# Side-chain preferences of a nanobody against MraZ

The target is the bacterial transcriptional regulator MraZ: MFIGEYQHNIDPKKRLALPSKFRKELGNKVVVTRGLDKCLFVYPAKIWKELAEKLGTLPMGESTTRSFVRLMLAGAVEGDMDSQGRVLLPEYLKEYAGLDKNVTVAGLFNRLEIWDEKKWNTYKTKAEENTDEIAEQLGKLGIY

The starting binder is a nanobody (VHH): EVQLVESGGGLVQAGGSLRLSCVASGIFANIDFAAWYRQPPGNERDWVATIIGDKTLYADSVKGRFTVSRDNAKNTLYLQMNSLEPEDTATYYCWDFLAPIWGQGTLVTVSS

The site on MraZ combines helical residues, including Leu51, Lys54, Thr65 and Phe68, with the strand residues Leu36, Tyr43 and Arg111 and loops around Pro59 and Phe109. The nanobody's third complementarity-determining region (CDR3) lies against the helices and strands, while CDR2 meets the target between Leu58 and Phe68. Residues are numbered sequentially along each chain, not by an antibody scheme.

All structures and binding effects described here are computed rather than measured. Each step modifies the working design, the best sequence up to that point.

## 1. Alanine 99 to serine

When the swap of alanine 99 to serine is introduced into CDR3, predicted binding declines sharply. Ala99 only grazes the target's Tyr43, Asn110 and Arg111, yet the variant cannot be placed reliably on MraZ. These light contacts do not explain so large an effect, and the working design is unchanged.

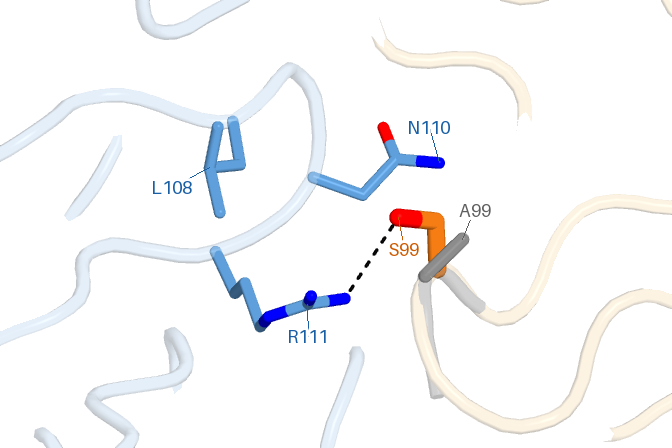
Alanine 99 to serine, with the old side chain in gray, the new in orange, and target residues Leu108, Asn110 and Arg111 in blue. Here and below, any dashes link polar atoms that lie close in one sampled model; the text counts only contacts that most of the models share.

## 2. Leucine 98 to phenylalanine

Engineered into CDR3, leucine 98 to phenylalanine loosens predicted binding. Leu98 rests against the target's Leu36, Phe68 and Met72, with backbone hydrogen bonds to Tyr43 and Arg111. Phenylalanine keeps these and reaches target Phe41, but the binder's Ile52 loses target Thr65. The ring may be too bulky to fit without disturbing other contacts, and the swap is dropped.

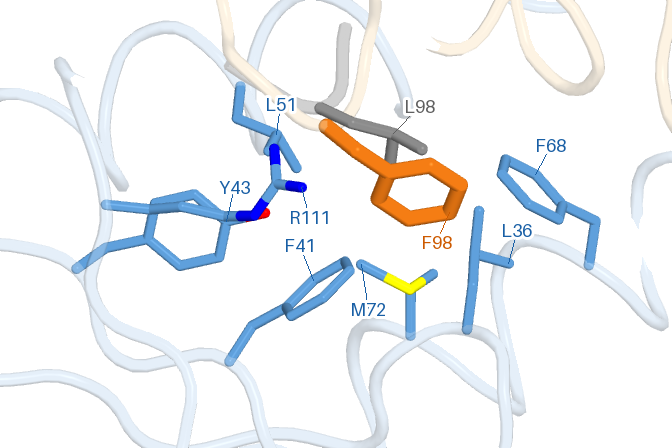
Leucine 98 to phenylalanine among target Leu36, Phe41, Phe68 and Met72.

## 3. Positions 28, 52 and 55

Combining phenylalanine 28 to tryptophan, isoleucine 52 to valine and lysine 55 to arginine is expected to give a worse binder. In CDR1, Trp28 preserves the contact with target Leu108. In CDR2, Arg55 forms a salt bridge with target Glu62 but leaves Thr64, and Val52 merely brushes target Thr65, where isoleucine packs against Thr64, Thr65 and Phe68. Lost packing may outweigh the charge pair, although no swap can be blamed individually. None is kept.

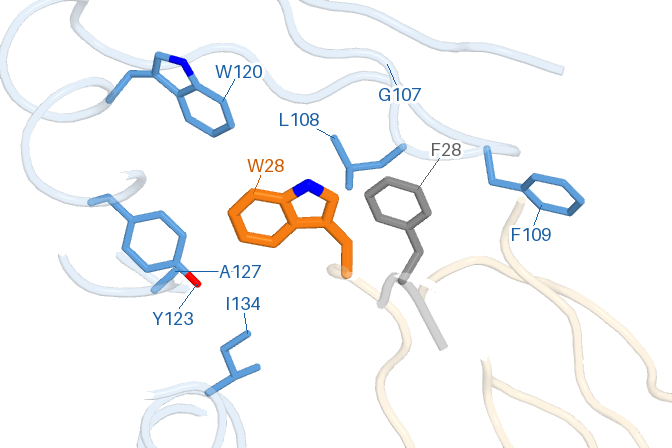
Phenylalanine 28 to tryptophan near target Leu108, Phe109 and Tyr123.

## 4. Alanine 99 to arginine

When alanine 99 is changed to arginine, modelled binding falls steeply. Alanine's faint contacts give way to a complex with no dependable arrangement. A long, positive side chain plausibly lacks room here and may be repelled by the target's Arg111. The swap is discarded.

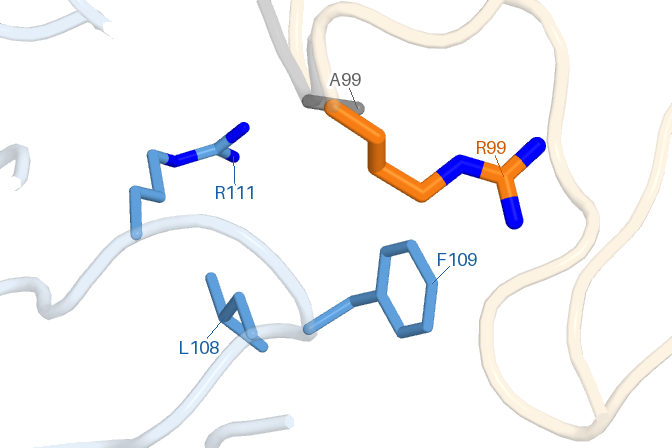
Alanine 99 to arginine beside target Leu108, Phe109 and Arg111.

## 5. Positions 33, 98 and 99

Engineered together into the working design, phenylalanine 33 to isoleucine, leucine 98 to isoleucine and alanine 99 to serine tighten predicted binding, and all are carried forward. In CDR1, Ile33 retains the contacts with target Leu36 and Phe68. Ile98 trades target Met72 for Phe41 and keeps its backbone hydrogen bonds, while Ser99 sits as lightly as alanine. The binder's Trp95 and Phe97 gain target Leu51, though its Ile52 loses Phe68.

The isoleucines may let the hydrophobic surfaces settle together, but their contributions cannot be separated. Serine 99 alone is strongly unfavorable in step 1, so its effect appears to depend on its neighbors.

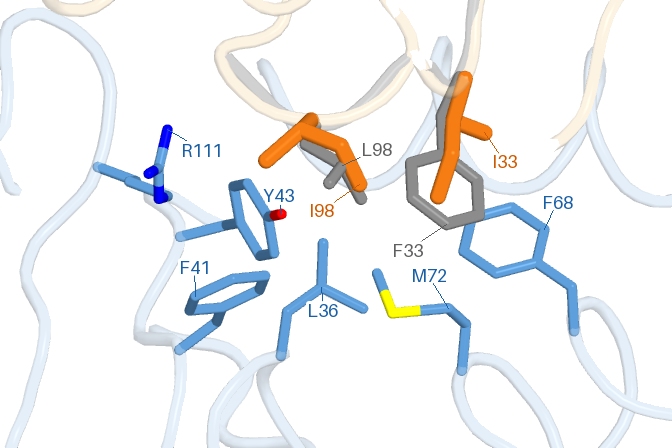
Leucine 98 and phenylalanine 33 to isoleucine, with target Leu36, Phe41, Phe68 and Met72.

## 6. Threonine 50 to histidine

Threonine 50 to histidine, in CDR2, yields what is predicted to be a better binder. Threonine leans on target Leu58, whereas histidine packs against Thr65 and hydrogen-bonds to it. Nearby, the binder's Trp47 gains target Leu58, its Ile52 recovers Phe68, and its Leu57 moves from Thr65 to Pro59. A polar ring seems well suited to a hydroxyl group among nonpolar neighbors. His50 joins the working design.

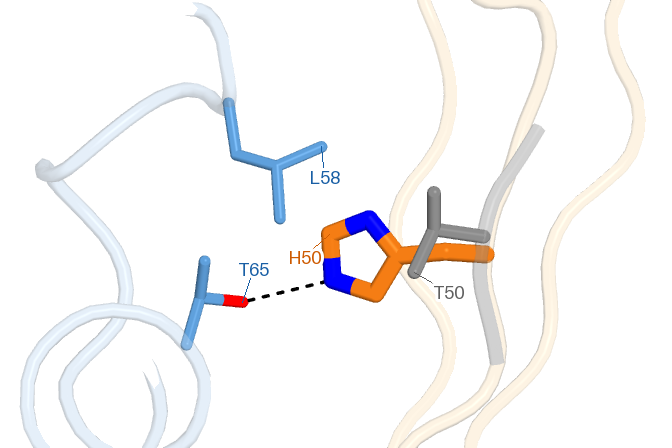
Threonine 50 to histidine with target Leu58 and Thr65.

## 7. Proline 100 to serine

When proline 100 to serine is introduced into CDR3, computed binding declines greatly. Proline nestles against the target's Tyr43, Ile47 and Leu51, with a backbone hydrogen bond to Asn110. Serine hardly engages this patch, probably being too small and polar. The bond to Asn110 passes to the binder's Ser99, and Ile98 loses its bond to target Arg111. Proline stays.

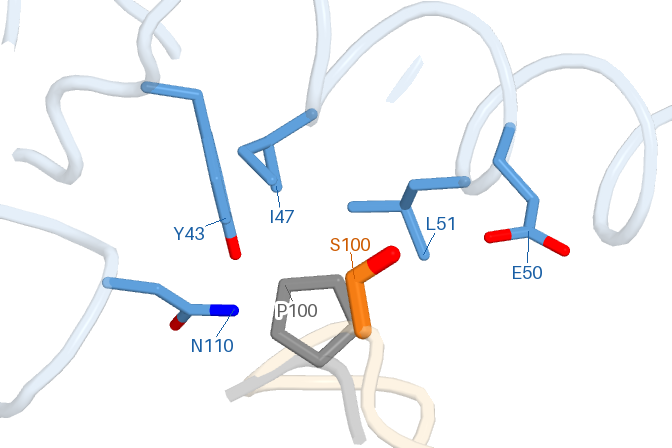
Proline 100 to serine facing target Tyr43, Ile47, Leu51 and Asn110.

## 8. Lysine 55 to phenylalanine

Built into CDR2, lysine 55 to phenylalanine severely weakens predicted binding. Lysine lies against target Thr64, but the variant has no trustworthy placement. With the target's Glu62 nearby, this polar edge may accommodate a flexible, charged chain more readily than an aromatic ring. Lysine is retained.

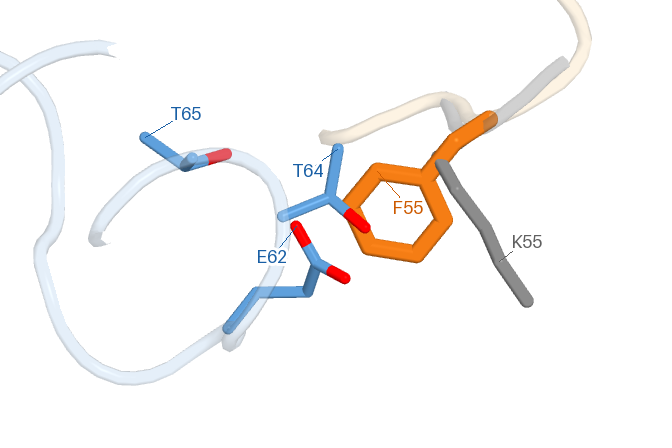
Lysine 55 to phenylalanine, overlaid on the earlier design's pose, with target Glu62, Thr64 and Thr65.

## 9. Proline 100 to arginine

Proline 100 to arginine is expected to make a far worse binder and is set aside. Proline's fit against target Tyr43, Ile47 and Leu51 is replaced by an uncertain binding mode. A large, charged side chain is presumably a poor match for this mostly nonpolar patch.

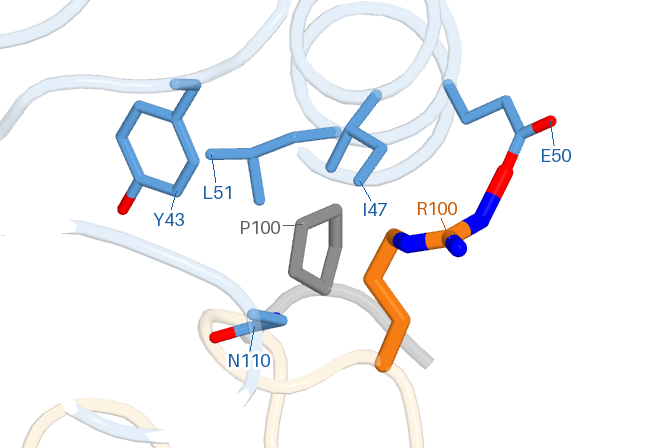
Proline 100 to arginine near target Tyr43, Ile47, Glu50 and Leu51.

## 10. Phenylalanine 97 to leucine

When phenylalanine 97 is changed to leucine in CDR3, predicted binding drops heavily. The ring spans the target's Leu51, Lys54, Leu55, Leu58 and Phe68, of which leucine reaches only Leu58 and Phe68. The nanobody shifts, gaining hydrogen bonds to target Thr57 and Lys54 but losing packing made by its own Tyr37, Trp47 and Trp95. Hydrophobicity alone seems insufficient, with the ring's breadth needed to seat the binder. Phe97 remains.

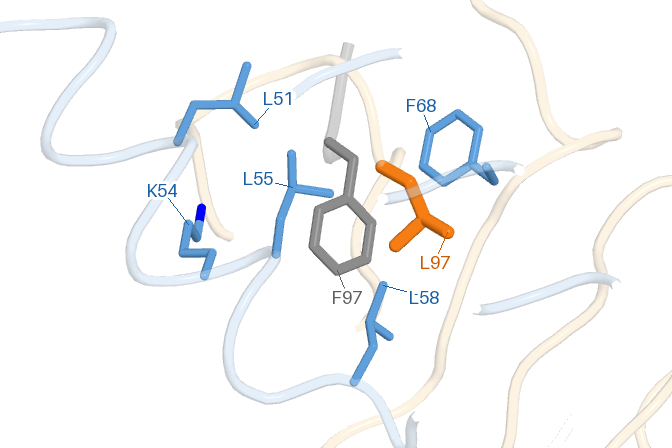
Phenylalanine 97 to leucine among target Leu51, Lys54, Leu55, Leu58 and Phe68.

## 11. Serine 99 to isoleucine

Engineered into the working design, serine 99 to isoleucine greatly loosens modelled binding. Serine skims the target's Tyr43, Asn110 and Arg111, whereas isoleucine packs against Phe109. The new contact does not account for the loss, though a branched side chain may crowd this part of CDR3. The swap is rejected.

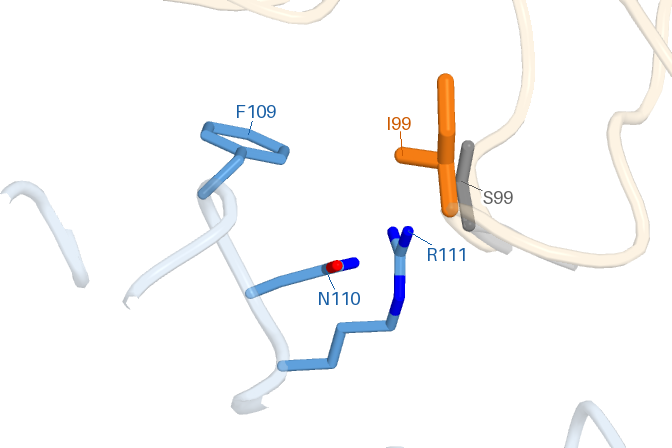
Serine 99 to isoleucine beside target Phe109, Asn110 and Arg111.

## 12. Serine 99 to asparagine

Serine 99 to asparagine gives a predicted weaker binder. Unlike serine, asparagine hydrogen-bonds to target Arg111, but the backbone bond from the binder's Ile98 to that arginine disappears. The new bond may therefore come at the expense of a more useful one. Serine is kept.

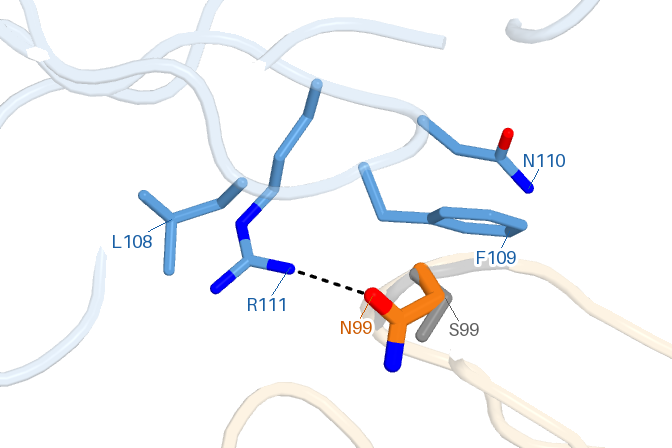
Serine 99 to asparagine alongside target Leu108, Phe109, Asn110 and Arg111.

## 13. Proline 100 to methionine

When proline 100 to methionine is introduced, computed binding deteriorates sharply, and no convincing complex emerges. Methionine is nonpolar enough for the target's Ile47 and Leu51, which suggests that proline's compact shape or constrained backbone also matters. The working design is unchanged.

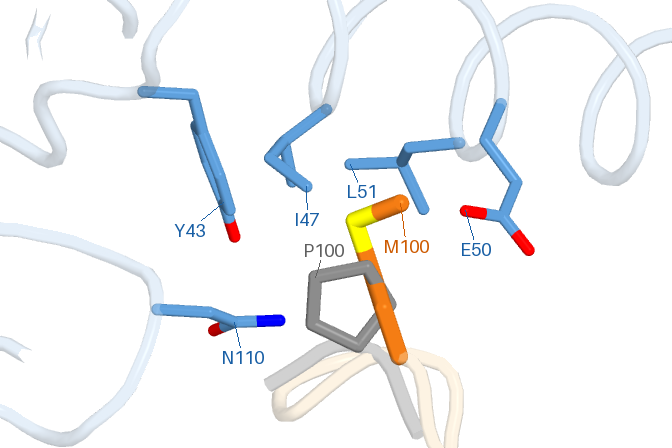
Proline 100 to methionine with target Tyr43, Ile47 and Leu51.

## 14. Isoleucine 101 to proline

Placed in CDR3, isoleucine 101 to proline weakens predicted binding by a wide margin. Isoleucine contacts target Phe109, while the variant finds no well-defined position. Proline removes a backbone amide hydrogen and restricts the chain, which may distort the loop here. The swap is not adopted.

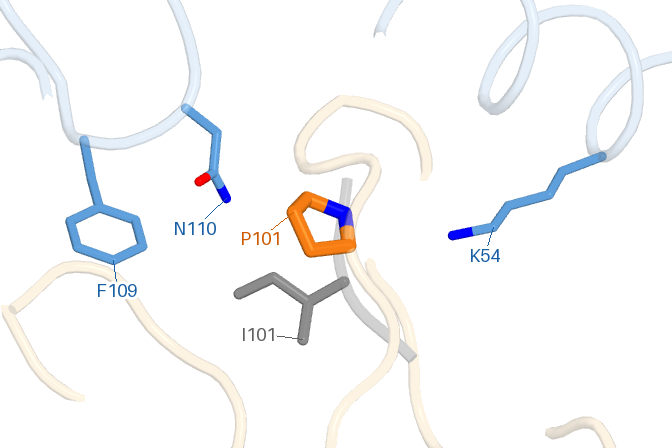
Isoleucine 101 to proline near target Lys54, Phe109 and Asn110.

## 15. Histidine 50 to leucine

Histidine 50 to leucine is modelled as a much poorer binder, with an unresolved orientation on MraZ. Leucine's side chain cannot reproduce the hydrogen bond to target Thr65. Together with step 6, this suggests that the position benefits from both reach and polarity. Histidine stays.

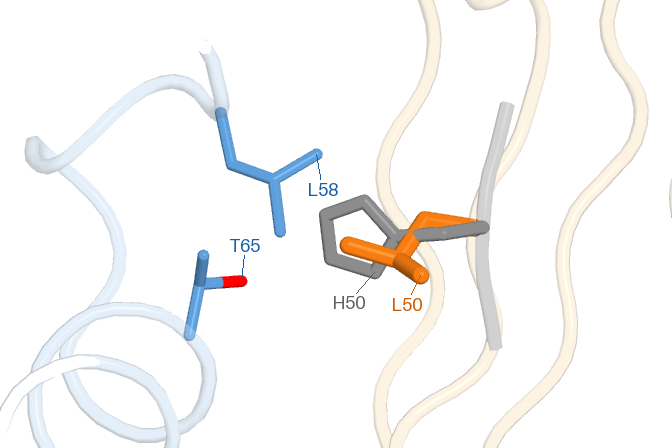
Histidine 50 to leucine, overlaid on the earlier design's pose, with target Leu58 and Thr65.

## 16. Leucine 57 to valine

When leucine 57 to valine is introduced into CDR2, predicted binding improves. Leucine touches the target's Pro59 and Glu62. Valine keeps only Glu62, but the binder's His50 now packs against target Leu58. The shorter side chain may give the histidine room to settle, and Val57 is carried forward.

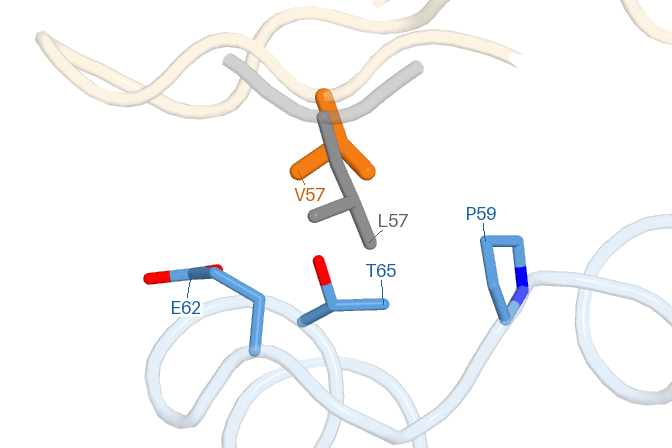
Leucine 57 to valine beside target Pro59, Glu62 and Thr65.

## 17. Proline 100 to valine

Engineered into the working design, proline 100 to valine loosens predicted binding, though less than the other swaps here. Valine preserves the packing against target Tyr43, Ile47 and Leu51. As with serine, however, the backbone bond to target Asn110 moves to the binder's Ser99, and Ile98 loses its bond to target Arg111. Valine apparently mimics proline's surface but not its backbone geometry, and proline is retained.

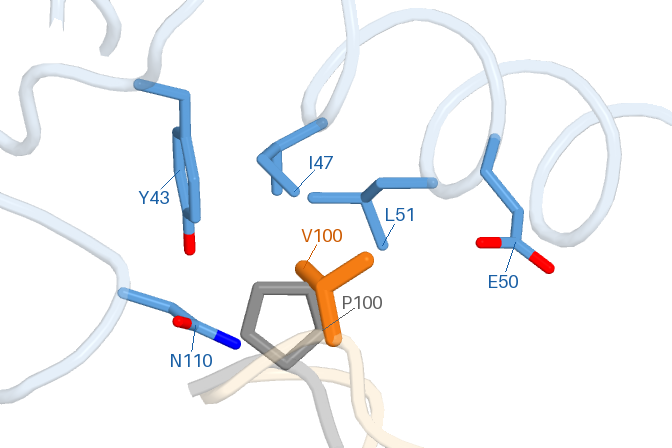
Proline 100 to valine facing target Tyr43, Ile47, Leu51 and Asn110.

## The resulting design and what MraZ favors

The best design carries Ile33, His50, Val57, Ile98 and Ser99, from steps 5, 6 and 16. It is predicted to bind far better than the starting nanobody, and its interface is modelled with confidence.

Its sequence is: EVQLVESGGGLVQAGGSLRLSCVASGIFANIDIAAWYRQPPGNERDWVAHIIGDKTVYADSVKGRFTVSRDNAKNTLYLQMNSLEPEDTATYYCWDFISPIWGQGTLVTVSS

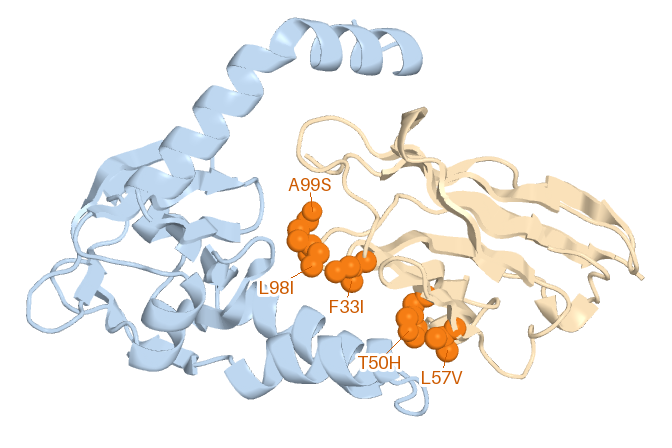
The final complex, with MraZ in pale blue, the nanobody in pale orange, and side chains that differ from the start as orange spheres.

The predictions favor a hydrophobic CDR3 closely shaped to the target. Binder position 97 calls for a broad aromatic ring reaching from target Leu51 to Phe68, and position 100 for proline against target Tyr43, Ile47 and Leu51. Aliphatic side chains at binder positions 33 and 98 suit target Leu36 and Phe68, although the isoleucines are supported only as a set with Ser99. In CDR2, the favored arrangement is a hydrogen-bonding histidine at 50 and a compact valine at 57, with Ile52 and Lys55 retained.

The same predictions argue against larger residues at 99, phenylalanine at 55 or 98, leucine at 50 or 97, and proline at 101. They also disfavor swaps that cost the backbone hydrogen bond between binder residue 98 and target Arg111, even when a new hydrogen bond forms nearby.